Substitutions in a minibinder against phosphinothricin N-acetyltransferase

The target was phosphinothricin N-acetyltransferase.

Target sequence: MGKQLLEAIIKESEAKGFWTLTAGIFPENIPSLRLHQSVGFRKVGIRQRIGKLNGVWRDVILLERRSQIVGID

Starting binder sequence: MSRERVEAIKDIIRKVYEVAEEQGYKADESLEEVFEELERIYEENPEARVNISFEDRAGDEGDPSDNLTLTFDFEPGITLPIRIQ

Computed backbone of the complex, before any changes:
Amino acid sequence: MGKQLLEAIIKESEAKGFWTLTAGIFPENIPSLRLHQSVGFRKVGIRQRIGKLNGVWRDVILLERRSQIVGID
Amino acid sequence: MSRERVEAIKDIIRKVYEVAEEQGYKADESLEEVFEELERIYEENPEARVNISFEDRAGDEGDPSDNLTLTFDFEPGITLPIRIQ
């Protein structure tokens, strides 16, 4: 997945006053998990069996990125 | 949601399309279609609040994913998804 795209969205969202971003990623998608964590997302939980893929209900890992520059008052 | 917030969301979306195109990705909807829908949501829900979320749809067999969904979630329960592949 495009790291430059994710970084651009993070930067623009902070410039526009958003203090959080969330992400939902299948546990098997290790590259995406690593990418998101490398730019400051942290795992906050698992949403059980809410993502359907190929006819199968799957857990989705919920991640959140909290800006360190927006919403700090 | 204020007009200032709507324009901020448009700026974010515009940047997403710009960077996605540079990286060889395509969004399912045109920028104009997305902006039209955003204006409709704003007109119908002027008090809505907005959150931004991502879904990376790589398969459970380890298949590479070309699909990213960026979603603007408007309370109460209205979404504007942007599918990029």

All structures and binding outcomes here are predictions from a computed model of the interface, not measurements.

Round 1. The binder received A8I in helix 1, where A8 rested against target K16, and E55D in strand 1, where E55 grazed target G24. Relative to the start, the pair was predicted to be deleterious and was dropped. Both new residues kept the old contacts, but binder I12 lost touch with target S13. The bulkier, branched I8 may have nudged the helix, although its effect could not be separated from that of E55D.

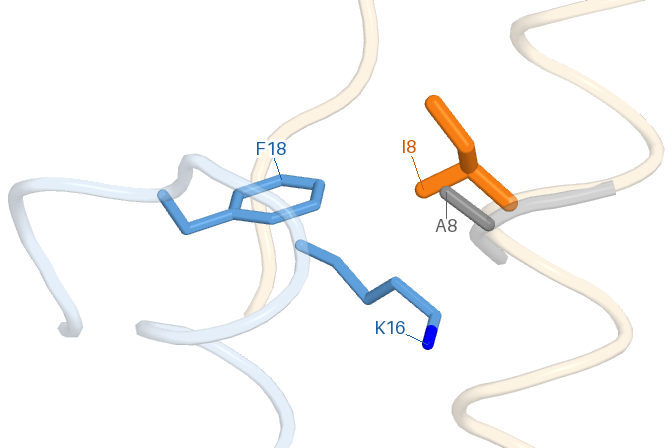
A8I near target K16 and F18, with the old side chain gray, the new one orange and target residues blue. Only one of the repeated predictions is pictured each time, with dashes for its possible hydrogen bonds; the text counts only contacts that most of the models share.

Round 2. A58P changed a binder loop residue that lightly brushed target F26, N29 and L53. The substitution was predicted to be beneficial, giving a new running best. P58 itself only skimmed target K52 and L53. However, nearby binder D56 left target S32, settled against I25 and F26, and hydrogen-bonded to the F26 backbone. Proline restricts backbone geometry, so it probably helped by repositioning the end of strand 1.

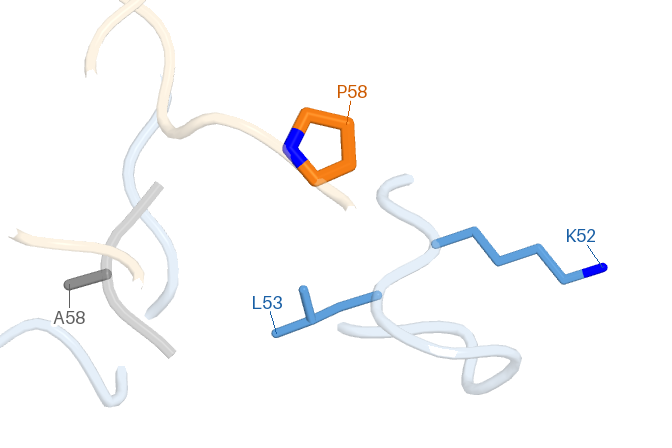
A58P near target K52 and L53, with the old binder laid onto the new pose.

Round 3. R5Y, V19A and P58Y came together. In binder helix 1, R5 lay against target F18 and hydrogen-bonded to the K16 backbone, while V19 met target L5 and A8; P58 skimmed target K52 and L53. The set was predicted to be strongly deleterious and was discarded. Y5 kept the F18 contact without the hydrogen bond, A19 scarcely reached its partners, and Y58 leaned on target E28 and N29. Binder D56 also lost its contact with target I25 and its bond to F26. Thinner helix packing and removal of the proline could both have contributed.

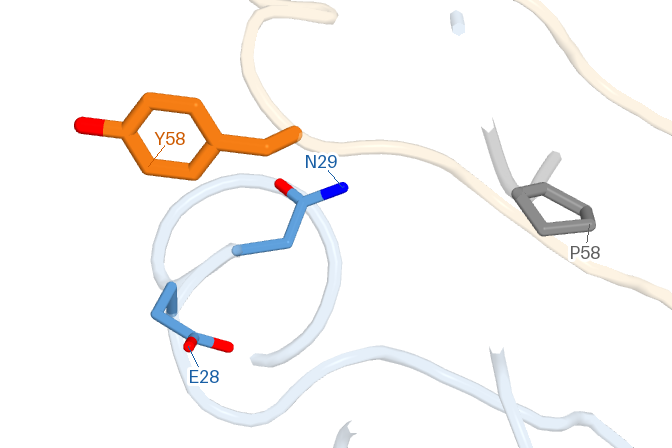
P58Y near target E28 and N29, with the old binder superposed on the new pose.

Round 4. Q23E placed a negative charge in binder helix 1, where Q23 touched and hydrogen-bonded to target Q4. The change was predicted to be neutral, so the running best kept glutamine. E23 still touched Q4 without the hydrogen bond, suggesting that this bond contributed little.

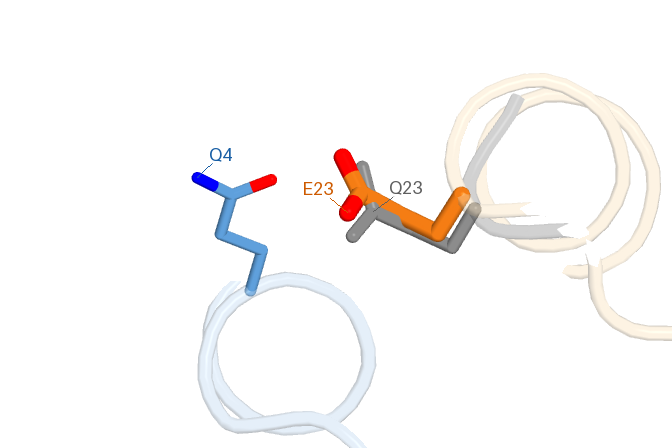
Q23E beside target Q4.

Round 5. The next substitutions were R5W, Y25I and I84Y. Binder R5 engaged target F18 and the K16 backbone, loop residue Y25 touched target M1 and hydrogen-bonded to the G2 backbone, and I84 in strand 3 met target L5. This variant was predicted to be deleterious and was set aside. W5 and Y84 preserved the nonpolar contacts, but I25 only grazed target G2 and L5, and the hydrogen bonds to K16 and G2 disappeared. Losing tyrosine's reach and hydroxyl at position 25 was one plausible cause.

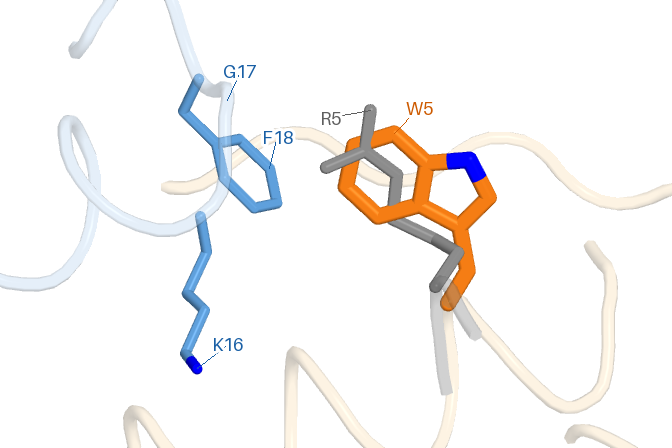
R5W beside target K16, G17 and F18.

Round 6. I12D was paired with P64L. I12 in binder helix 1 nestled among target E12, S13, K16 and F18, whereas binder loop residue P64 barely reached target N29. The pair was predicted to be strongly deleterious and was not kept. No reliable bound arrangement emerged, so there were no new contacts to read. The likeliest explanation was that aspartate put a charge into a sheltered site, close to the negatively charged target E12.

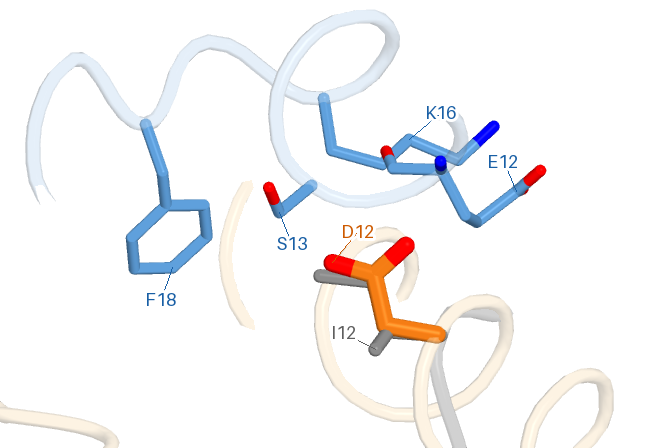
I12D among target E12, S13, K16 and F18, with the variant laid onto the earlier design's pose.

Round 7. A8E, I12R and Q23V all fell in binder helix 1. A8 had touched target K16, I12 had filled the site between target E12, S13, K16 and F18, and Q23 had bonded to target Q4. Predicted to be strongly deleterious, the set left the running best unchanged. The variant could not be placed on the target with confidence. Together with round 6, this suggested that position 12 tolerated neither charge, though neither substitution was tested alone.

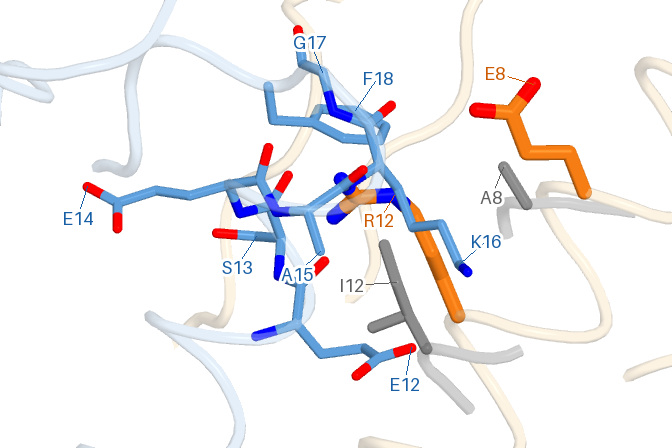
I12R and A8E near target residues E12 through F18, with the variant superposed on the earlier design's pose.

Round 8. This round combined D56L, R57F and S65Q. In binder strand 1, D56 paired with the backbone of target G24, touched I25 and F26, and hydrogen-bonded to N29 and the F26 backbone. Binder R57 brushed target F26 and L53, and loop residue S65 brushed target N29. The combination was predicted to be deleterious and was dropped. L56 kept the backbone pairing and touched target M1 and I25, while F57 lay against target F26. Leucine cannot make aspartate's side-chain hydrogen bonds, and the new packing apparently did not compensate.

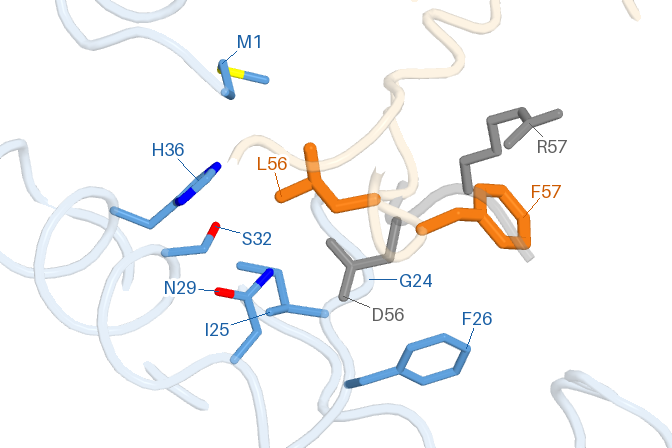
D56L and R57F with nearby target residues, including M1, G24, I25, F26 and N29.

Round 9. V19F and D56F introduced aromatic rings. Binder V19 had met target L5 and A8, and binder D56 had engaged target G24, I25, F26 and N29. The pair was predicted to be strongly deleterious and was rejected. F56 moved against target S32 and H36, giving up the hydrogen bonds, including the backbone pairing. F19 additionally reached target Q4, but binder R5 and Y25 lost their bonds to the target backbone. Such scattered losses suggested that the added bulk had shifted the binder.

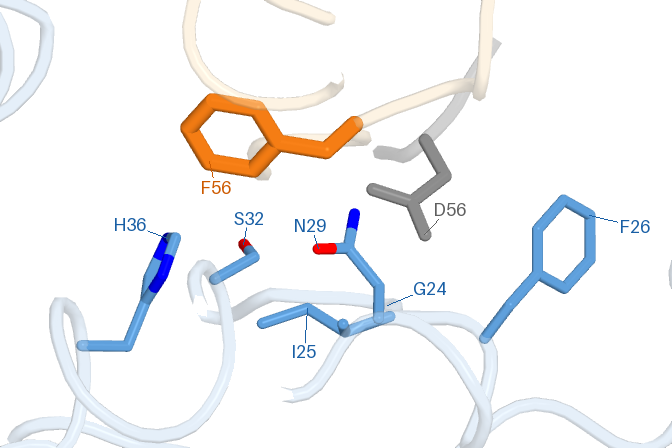
D56F among target G24, I25, F26, N29, S32 and H36.

Round 10. F54L was tried with E61N. In binder strand 1, F54 contacted target L6, I9, L21, A23 and F41, and its backbone paired with target T22 and G24; binder loop residue E61 grazed target N54. These substitutions were predicted to be beneficial, and both entered the running best. L54 kept the pairing but packed only against I9 and A23, while N61 made no lasting contact. Binder D56 left target I25 and gained hydrogen bonds to target N29 and S32. A smaller residue at 54 may have let the strand seat more favorably despite the lost packing, although E61N could also have contributed.

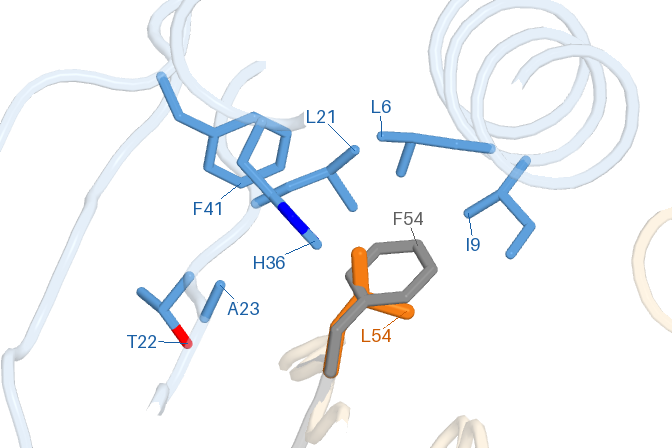
F54L among target L6, I9, L21, T22, A23, H36 and F41.

Round 11. A8G, N51S and L68M followed. Binder A8 rested on target K16, N51 in strand 1 had no persistent partner, and L68 in strand 2 touched target M1 and L5. The set was predicted to be beneficial and was carried forward whole. G8 and S51 only brushed target K16 and F18, respectively, and M68 kept leucine's partners. Elsewhere, binder D56 gained a hydrogen bond to the target M1 backbone, and binder P64 met target P31. Flexible methionine may have eased this fit, but no substitution could be credited individually.

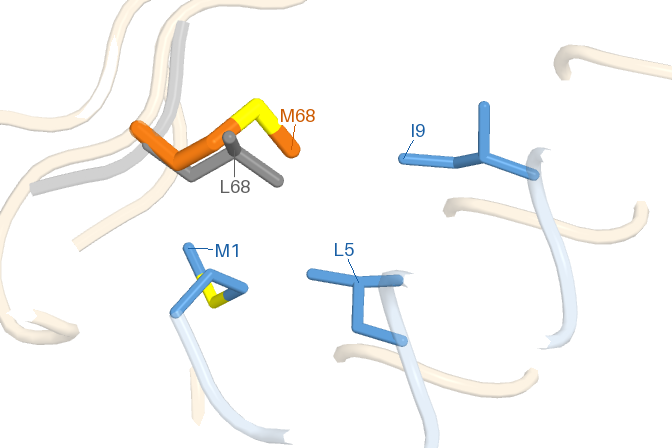
L68M beside target M1, L5 and I9.

Round 12. E47N removed a charge from a binder loop position with no stable target contact. It was predicted to be neutral and was not adopted. N47 likewise had no partner. Binder R57 gained a hydrogen bond to the target K52 backbone and binder P58 met target L53, but these peripheral contacts seemingly added little.

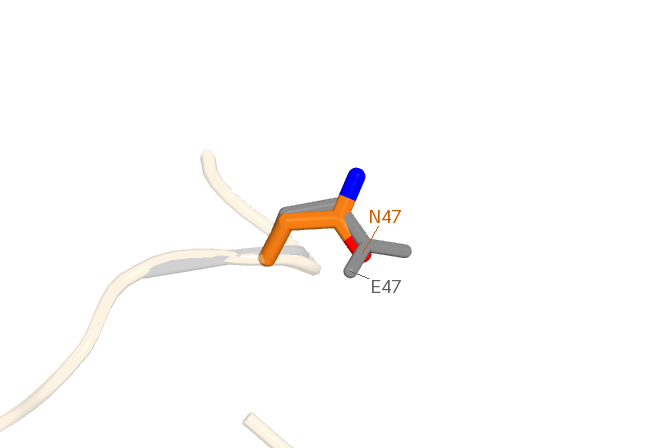
E47N, with no target residue close enough to be drawn.

Round 13. Q23N was combined with D56F. Binder Q23 touched target Q4, while binder D56 now hydrogen-bonded to target M1, N29 and S32. The variant was predicted to be deleterious, so the running best stood. The shorter N23 scarcely reached Q4. F56 lay against target M1, I25 and H36 and paired with the G24 backbone, but lost aspartate's bonds. As in rounds 8 and 9, this pointed to a preference for a small polar residue at 56, although that position was never changed alone.

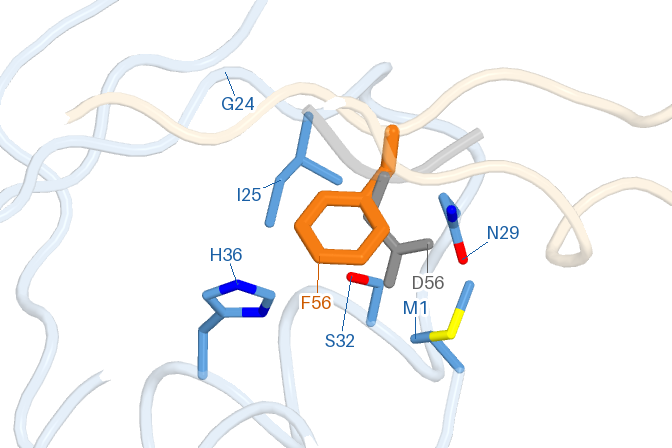
D56F among target M1, G24, I25, N29, S32 and H36.

Round 14. E21R reversed a charge in binder helix 1, and Q85N shortened the binder's last side chain; neither original residue consistently touched the target. Their joint effect was predicted to be neutral, and neither was retained. The replacements also found no partners, which probably explained the indifference.

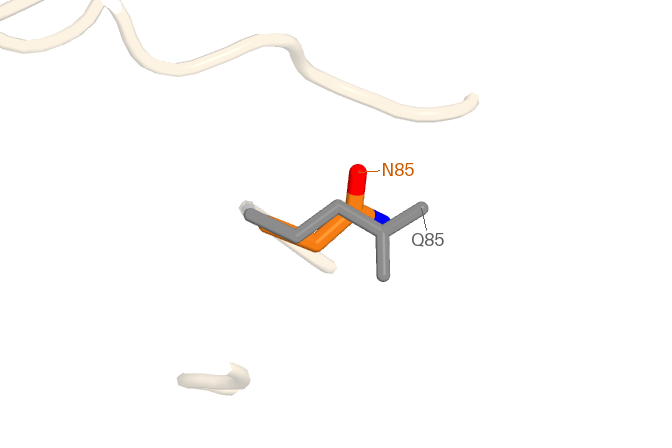
Q85N, with no target residue near enough to show.

Round 15. R5M was tested alongside Q23E. By this stage binder R5 simply lay against target F18, and binder Q23 against target Q4. The pair was predicted to be neutral and was not carried forward. Both contacts survived, suggesting that methionine could stand in for the nonpolar stem of arginine, while the result for E23 echoed round 4.

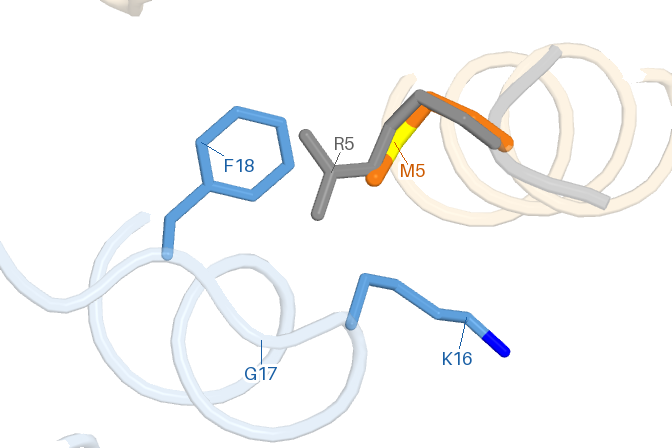
R5M beside target K16, G17 and F18.

Round 16. R5M was paired with Y42H. Binder R5 touched target F18, and Y42 in binder helix 2 had no regular target contact. These substitutions were predicted to be neutral, leaving the running best in place. M5 again met F18 and H42 found no partner, consistent with position 5 contributing mainly through packing.

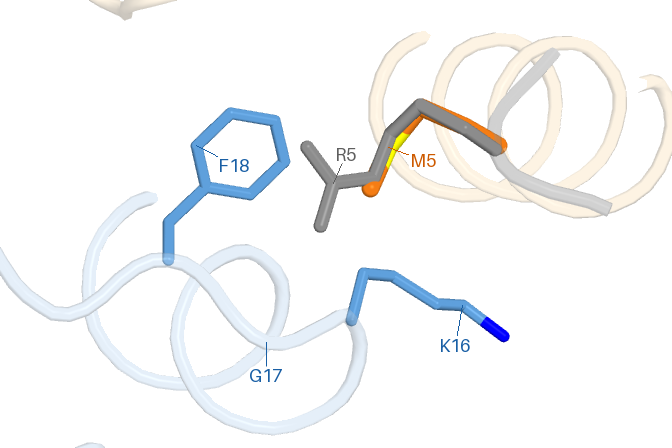
R5M near target K16, G17 and F18.

The overall best was the design from round 11, carrying A8G, N51S, F54L, A58P, E61N and L68M. It was predicted to bind far better than the start, with a confidently modeled interface.

Final binder sequence: MSRERVEGIKDIIRKVYEVAEEQGYKADESLEEVFEELERIYEENPEARVSISLEDRPGDNGDPSDNMTLTFDFEPGITLPIRIQ

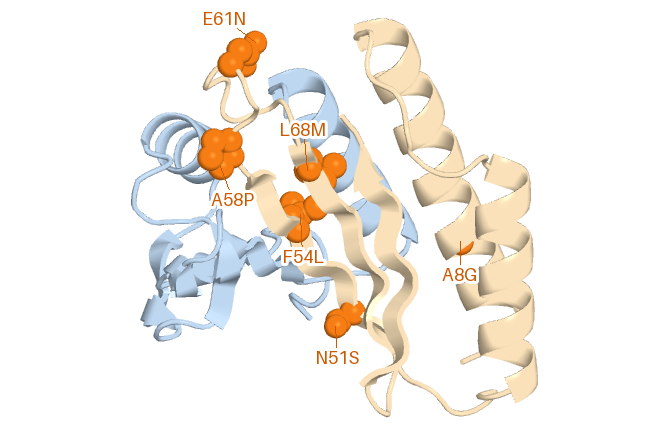
The whole final complex, with the target pale blue, the binder pale orange and side chains that differ from the start as orange spheres.

The predictions favored a binder that covered the target's nonpolar surface and paired with its strand. Binder I12 sat among target E12, S13, K16 and F18, with binder R5, V50 and I52 also covering F18. Binder V19, M68 and I84 supplied hydrophobic side chains around target L5. The backbones of binder I52 and L54 paired with target T22 and G24, and leucine was large enough at 54. Polar contacts completed the interface: binder D11 formed a salt bridge with target K16, binder Y25 bonded to target G2, and binder D56 and S65 bonded to target M1, with D56 also reaching N29 and S32.

Proline at binder position 58 was the only substitution predicted to help on its own, while methionine at 5 and glutamate at 23 were tolerated. Judging from combined substitutions, the predictions favored keeping aspartate at 56, valine at 19 and tyrosine at 25, and avoiding a charge at 12 or a bulky hydrophobic side chain at 56.